# Nanobody design against a protein-disulfide reductase

The target was a protein-disulfide reductase from Ecdysozoa, possibly a single domain of a larger protein. The site combined helical surface rich in charged residues with loops carrying acidic and aromatic side chains.

Target sequence: DKVVGLYFSAHWCPPCRQFTPVLRDFYGELEDSGEFEVVFVSFDRSEADLKKYMDEAHGDWYYVPFGSPKIQELATKYGVSGIPALIIIKGDGKEITKNGRADVQGKPPKAALSAWKAA

Starting nanobody (VHH, 121 residues): QVQLVESGGGVVQPGRSLRLSCAASGFTFSNGRMGWYRQAPGKQRELVASIYIYDGKTNYADSVKGRFTISRDNSKNTMYLQMNSLKPEDTAVYYCAKKELTEDGGSKRYWGQGTQVTVSS

Backbone model:
Amino acid sequence: DKVVGLYFSAHWCPPCRQFTPVLRDFYGELEDSGEFEVVFVSFDRSEADLKKYMDEAHGDWYYVPFGSPKIQELATKYGVSGIPALIIIKGDGKEITKNGRADVQGKPPKAALSAWKAA
Amino acid sequence: QVQLVESGGGVVQPGRSLRLSCAASGFTFSNGRMGWYRQAPGKQRELVASIYIYDGKTNYADSVKGRFTISRDNSKNTMYLQMNSLKPEDTAVYYCAKKELTEDGGSKRYWGQGTQVTVSS
């Protein structure tokens, strides 16, 4: 089963801009295995800002289109109150951990993925 | 729409070099990753090297590290693969690829037509 990282972030957020390249490199090591996917959930204030942010720093992953009600729905469902946040879920939406950012920063990619899949 | 055209393949002796080019157009986003893949007869297509368009960060398969170098010329919208110290096991059709984000939040990977590299004595 695929593990999904819901990445709540925005271009106006300095810690987000610092973390995004780290996540990009992490994702790049796992991308072709098909076992890990990222969906960017943007708190940017315009579609232009969302796209600029993706162009500047993001990996080649999915995003929730600007203006979609899914942005707030996902933030509420997973209890996101601050950004950057990386919520790790299973393909069916079951939450694995809210500590994805720490896992990405503290573990080699394959080790992090193994831990997420074992949960 | 994303269009990818490879060139530079050929037949060379072991130990020699080739440089592949991939001319790209039609990007929706300026960031993302382009890559070179290869497929030898009877084998699955495998990633050889990749490069992020925005900052130039690169990745390589273990089998080519130290021998191959991926690069990009942003002014020509062209990606390159410099292949040094070629070995018979590098014989394959080489493809460039780009993952393109769609406006509905999805993605699609686009492939070039491929260019044959044959390493034989």

Numbering is sequential along each chain and follows no antibody scheme. The target's helices supplied R24, D25, Y27, G28, E31, D32, K51 and D55 to the site, and its loops supplied E56, A57, D60, W61, Y62, Y63 and P65.

All structures and outcomes here are computed predictions, plausible but untested by experiment. Each trial was built on and compared with the current lead, the best design up to that point, beginning with the starting nanobody.

## 1. R33M

Binder R33, in CDR1, formed a salt bridge with target E31. The predicted effect of R33M was strongly unfavorable for binding. The variant could not be placed reliably on the target. Methionine is long and flexible but uncharged, so the lost pairing with E31 was the likely cause.

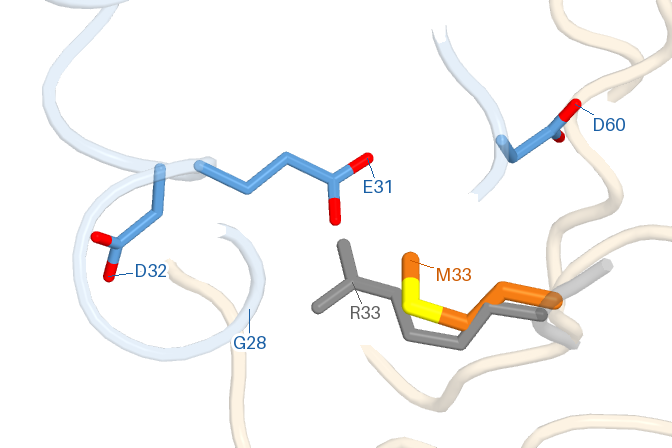
R33M near target G28, E31, D32 and D60, with the old side chain gray, the new one orange and target residues blue, as in all the close-ups. Only one of the repeated predictions is pictured each time, with dashes for its possible hydrogen bonds; the discussion ignores those that don't recur across predictions.

## 2. R33Y

Tyrosine replaced the same binder arginine, the partner of target E31. Relative to the current lead, R33Y was predicted to be highly detrimental to binding. No dependable binding mode emerged. Neither methionine nor an aromatic ring with a hydroxyl had stood in for arginine, which suggested a need for positive charge.

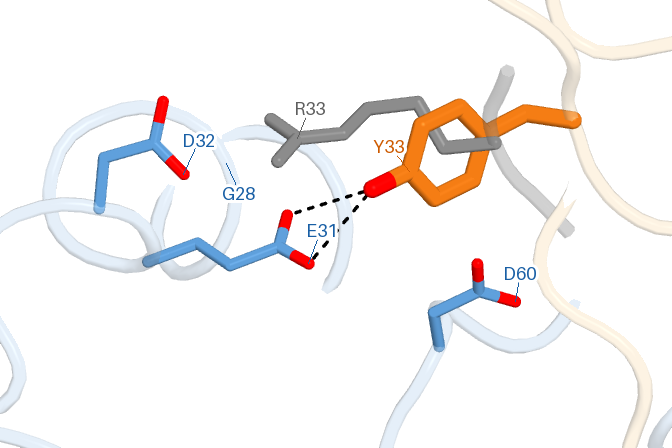
R33Y with target G28, E31, D32 and D60.

## 3. D55Y

Binder D55, in CDR2, made a salt bridge with target R24. The thing to know about D55Y was that it weakened the modelled interaction with the target. The tyrosine's contacts were uncertain, but a neutral ring was probably a poor substitute for a carboxylate opposite an arginine.

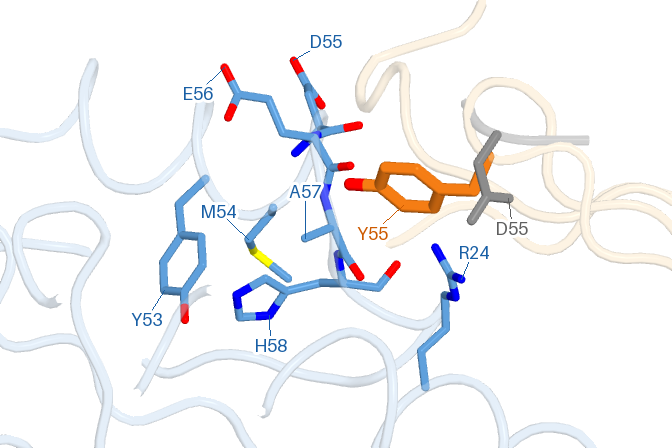
Binder D55Y laid onto the earlier design's pose, with target R24 and Y53 through H58.

## 4. K98Y

Binder K98, in CDR3, had no consistent contact with the target. The computed effect of K98Y on binding was very unfavorable. The model found no convincing complex, and direct contacts did not explain why. The lysine may have supported the shape of CDR3 or added useful charge near an acidic surface.

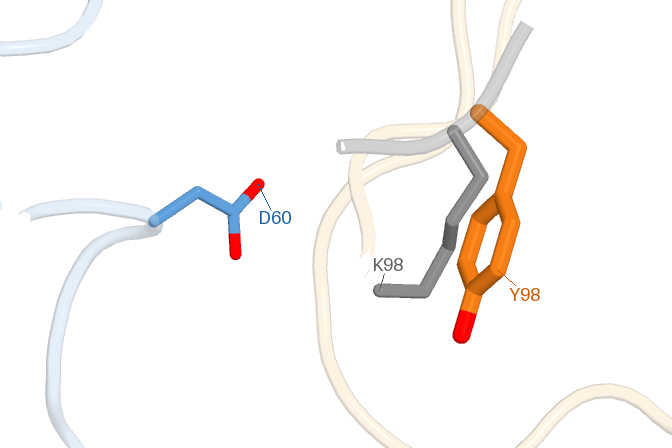
K98Y shown with target D60.

## 5. L101F and G105F

Phenylalanine replaced binder L101, which rested against target M54 and Y63, and binder G105, whose backbone hydrogen-bonded to that of target Y63. This CDR3 pair was expected to be severely detrimental to binding compared with the current lead. The variant's placement was unreliable. Added bulk may have crowded the loop, though this trial could not assign the loss to either mutation.

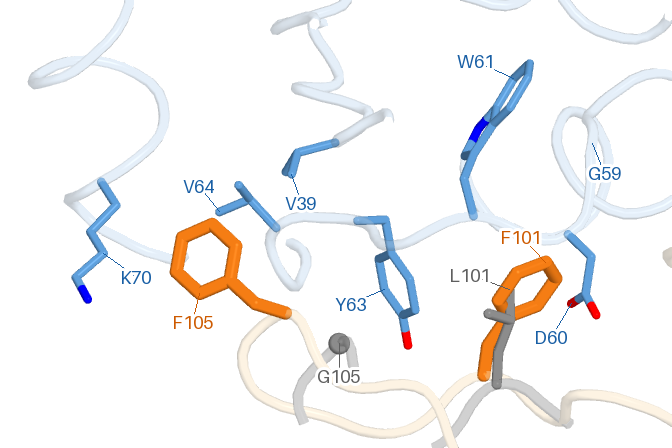
L101F and G105F among target residues including V39, D60, W61, Y63 and V64.

## 6. D55F

Phenylalanine took the place of binder D55, the salt-bridge partner of target R24. The main finding was that D55F greatly weakened the predicted interaction. No trustworthy arrangement of the complex resulted. As with tyrosine, removal of the negative charge was a plausible cause, although the contacts did not show why phenylalanine cost more.

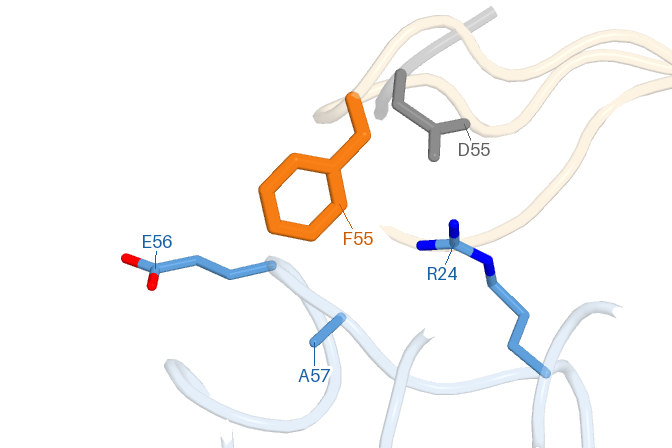
Binder D55F with target R24, E56 and A57.

## 7. K57S

Binder K57, in CDR2, lay against target D25 and formed a salt bridge with it. The predicted effect of K57S was strongly unfavorable for binding, and the starting nanobody remained the current lead. The variant had no well-defined position on the target. Serine probably lacked both the reach and the charge to engage D25.

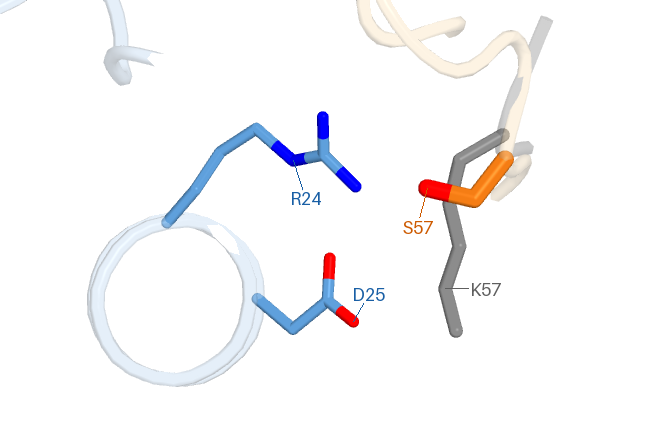
K57S laid onto the earlier design's pose, with target R24 and D25.

## 8. L101V

Valine replaced binder L101, which touched target M54 and Y63. Relative to the current lead, L101V was predicted to be highly beneficial for binding, and it was carried forward. V101 sat against target D60 and Y63, while binder S107 gained a hydrogen bond to the backbone of target D60. The shorter, beta-branched side chain may have let CDR3 settle more closely along the target loop while preserving a hydrophobic contact.

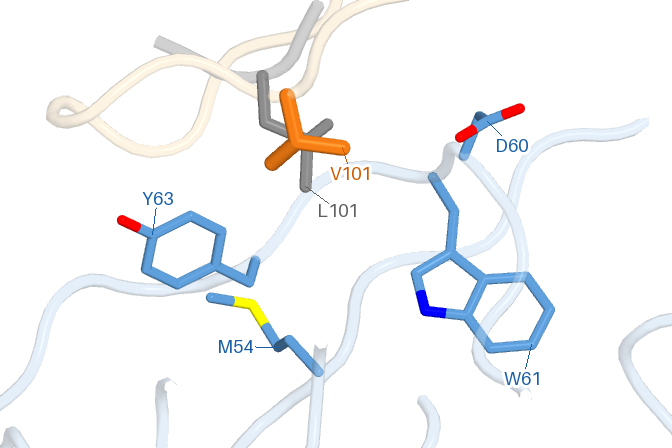
L101V with target M54, D60, W61 and Y63.

## 9. G32D and G105T

These mutations gave side chains to binder G32, which grazed target H58 and D60 from CDR1, and binder G105, which shared a backbone hydrogen bond with target Y63. The key point was that together they sharply weakened the modelled interaction. The new contacts could not be established. Aspartate might have repelled target D60, or threonine might have strained the CDR3 backbone, but their effects were not separated.

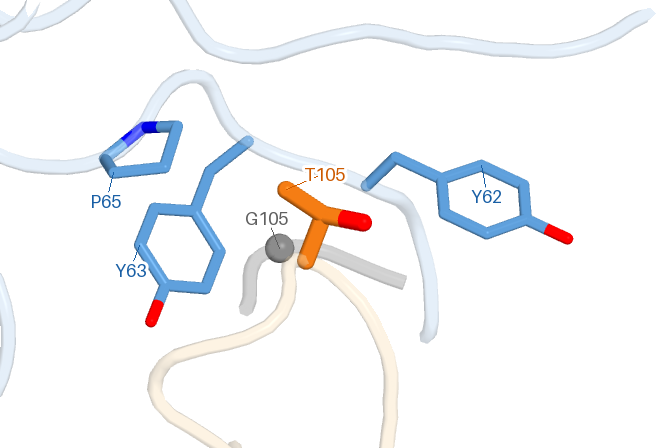
G105T with target Y62, Y63 and P65.

## 10. Y54F and R109L

Binder Y54, in CDR2, leaned on target E56 and A57, while binder R109, in CDR3, formed salt bridges with target E31 and D32. The computed effect of Y54F with R109L was very unfavorable for binding. The bound geometry was left in doubt. Leucine cannot pair with acidic groups, which offered one explanation, although losing the tyrosine hydroxyl could also have contributed.

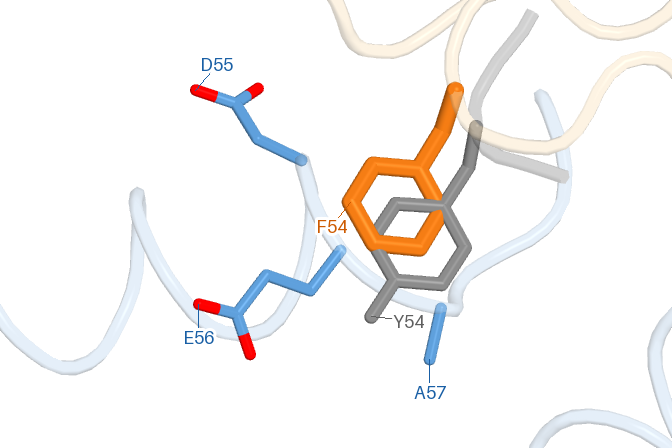
Y54F with target D55, E56 and A57.

## 11. N31F and G32R

In the current lead, binder N31 hydrogen-bonded to the backbone of target M54 and contacted target D55, while binder G32 only brushed target H58 and D60. Against that lead, N31F with G32R was predicted to be highly detrimental to binding.

F31 made no lasting contact, whereas R32 lay against target D55 and D60 and formed a salt bridge with the latter. Elsewhere, binder Y54 lost touch with target A57, and binder K57 came close to the like charge of target R24. The new salt bridge apparently could not make up for the lost asparagine contacts and the disturbance to CDR2.

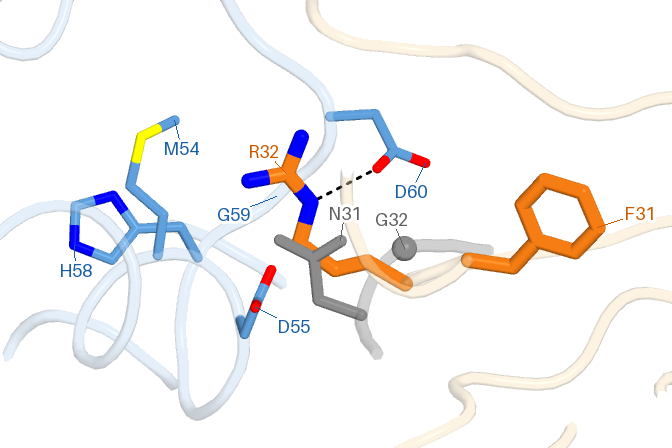
N31F and G32R with target M54, D55, H58, G59 and D60.

## 12. G105F

Phenylalanine replaced binder G105, the backbone partner of target Y63, this time as a single mutation. The thing to know about G105F was that it left the predicted interaction about as strong as before, and it was not kept.

F105 rested on target Y62 in place of the backbone bond. Binder V101 added contacts with target W61 and Y62, and binder Y54 gained a hydrogen bond to target E56 but parted from target A57. Binder N31 and R33 lost hydrogen bonds to the backbones of target M54 and G28, respectively. Gains and losses seemed to cancel. This pointed to L101F, or the combination, as the problem in trial 5, although F105 was tested here alongside V101.

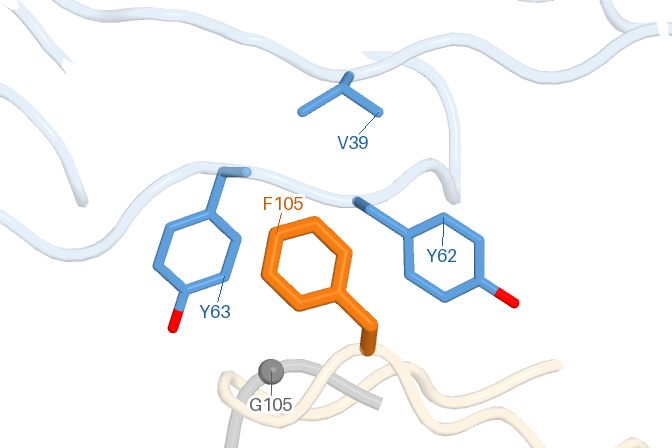
G105F with target V39, Y62 and Y63, the old binder laid onto the new pose.

## 13. Y52F and R109Q

Binder Y52, in CDR2, sat against target R24, and binder R109 paired with target E31 and D32. The predicted effect of Y52F with R109Q was strongly unfavorable for binding. No reliable complex was obtained. Glutamine is polar but neutral, so lost charge was again a candidate, with the missing tyrosine hydroxyl as a possible contributor.

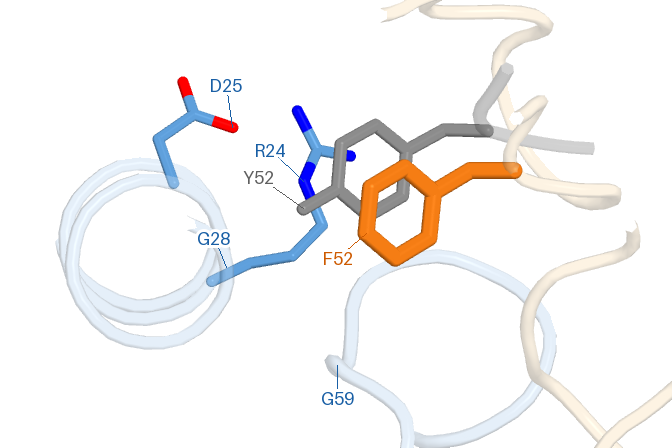
Y52F with target R24, D25, G28 and G59.

## 14. R109S

Binder R109, which bridged target E31 and D32, was changed to serine on its own. R109S was expected to be severely detrimental to binding relative to the current lead. The model could not position this variant with confidence. Removing the arginine was enough for a large loss, which supported its charge as a shared factor in trials 10 and 13 and left the role of the tyrosine hydroxyls unresolved.

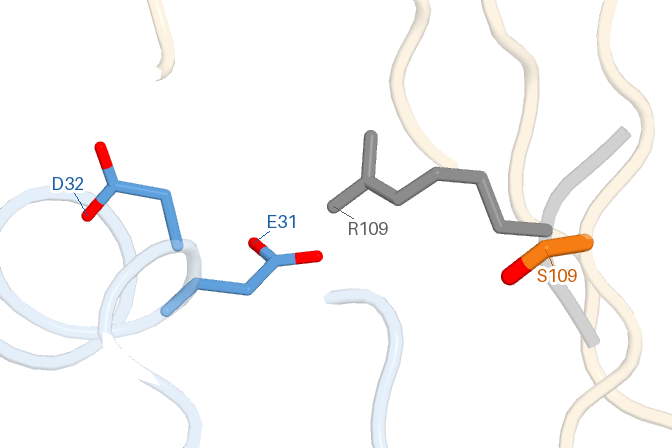
R109S with target E31 and D32.

## 15. D55S

Serine replaced binder D55 opposite its salt-bridge partner, target R24. The main finding was that D55S greatly weakened the computed interaction. S55 held no stable contact, and the nanobody shifted on the target. Binder R33 lost its hydrogen bond to the backbone of target G28, and binder Y54 and K57 no longer rested against target A57 and D25, respectively. Since a small polar residue and both aromatics had all fared poorly, missing charge was a better explanation than size.

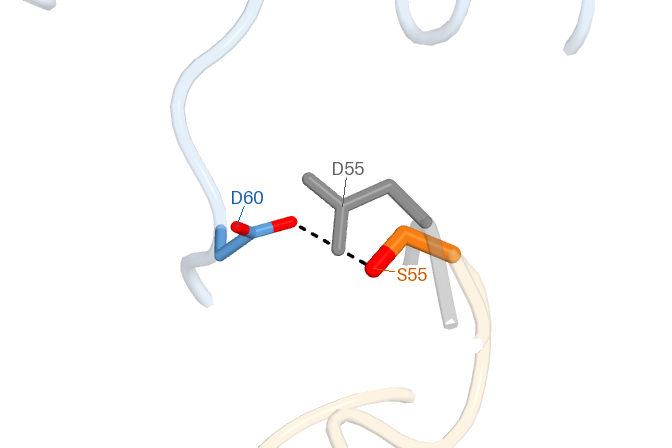
Binder D55S with target D60, the old binder laid onto the new pose.

## 16. G106R and S107P

In CDR3, binder G106 made only glancing contact with target Y62, while binder S107 lay against that ring and hydrogen-bonded to the backbone of target D60. The predicted effect of G106R with S107P was favorable for binding, and both joined L101V in the current lead.

R106 lay along target Y62, and P107 fitted against target W61 and Y62, giving up the serine's hydrogen bond. Fuller coverage of these aromatic residues, perhaps helped by proline stiffening the loop, probably outweighed that loss. Neither mutation was tested alone, so the credit belonged to the pair.

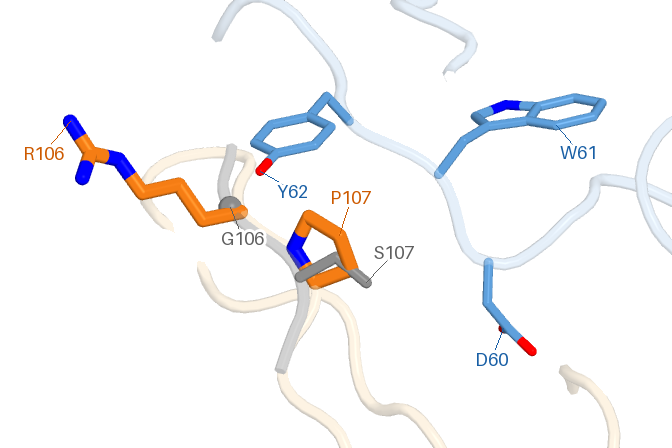
G106R and S107P with target D60, W61 and Y62.

## 17. G32T

Threonine replaced binder G32, which just reached target D60. Compared with the current lead, G32T was predicted to be highly detrimental to binding. Its placement on the target was uncertain. The position may have had little room or needed a backbone shape suited to glycine, and either would also fit the paired mutations that put aspartate or arginine there.

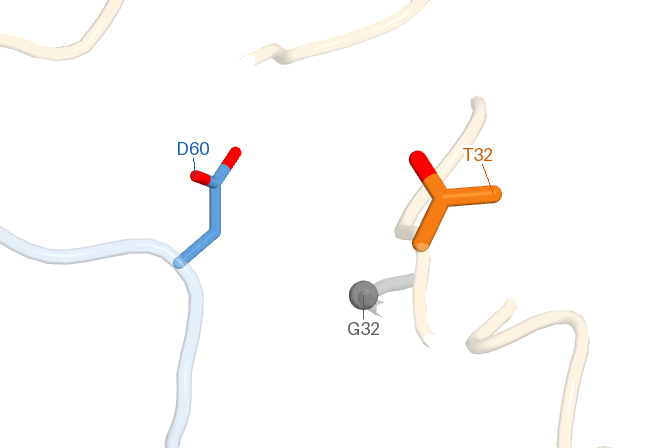
G32T shown with target D60.

## 18. K99A

Binder K99, in CDR3, lay against target E31 and D60, formed a salt bridge with E31, and hydrogen-bonded to target Y27 and the backbone of D60. The key point about K99A was that it sharply weakened the modelled interaction. A99 made no persistent contact, and the nanobody moved. The lysine had probably anchored the binder by linking the target's helix and loop, which a methyl group could not do.

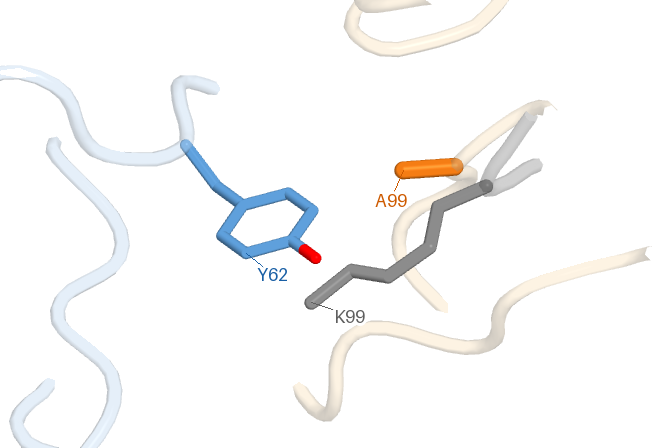
K99A with target Y62, the old binder laid onto the new pose.

## The final design

The best design came from trial 16 and carried L101V, G106R and S107P. It was predicted to bind far better than the starting nanobody, and its interface was modelled with confidence.

Final sequence: QVQLVESGGGVVQPGRSLRLSCAASGFTFSNGRMGWYRQAPGKQRELVASIYIYDGKTNYADSVKGRFTISRDNSKNTMYLQMNSLKPEDTAVYYCAKKEVTEDGRPKRYWGQGTQVTVSS

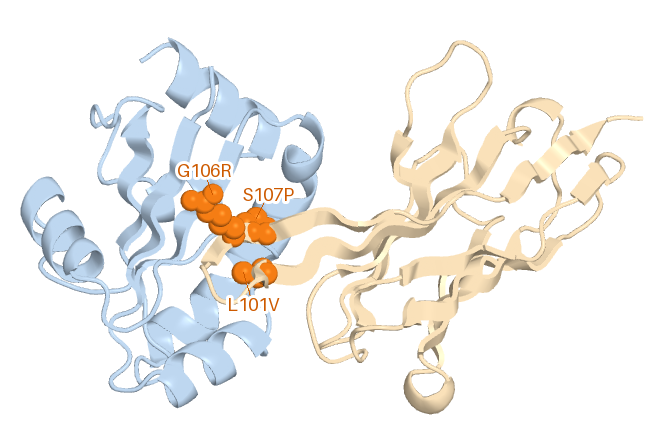
The whole final complex, with the target pale blue, the binder pale orange and the side chains changed by L101V, G106R and S107P as orange spheres.

## What this target wanted from a binder

The predictions favored matched charges across the helical part of the site. Binder R33, K99 and R109 supplied long, positive side chains to the patch formed by target E31 and D32, binder K57 met target D25, and the acidic binder D55 met target R24. Binder N31, Y37, Y52 and Y54 added polar and packing contacts, though none was tested alone.

Along the target loop from D60 to Y63, the predictions favored close packing by CDR3, where all the gains arose. That meant a compact hydrophobic valine at binder position 101, and arginine with proline at 106 and 107 against the target's aromatic residues. Binder E103 and G105 hydrogen-bonded through their backbones to target Y63, and position 105 tolerated phenylalanine without benefit.

The predictions argued against neutralizing any of the binder's salt-bridge partners, adding a side chain at binder G32, or placing phenylalanines at binder 101 and 105 together. They also favored lysine over tyrosine at binder 98, a reminder that a residue with no consistent target contact was not necessarily free to change.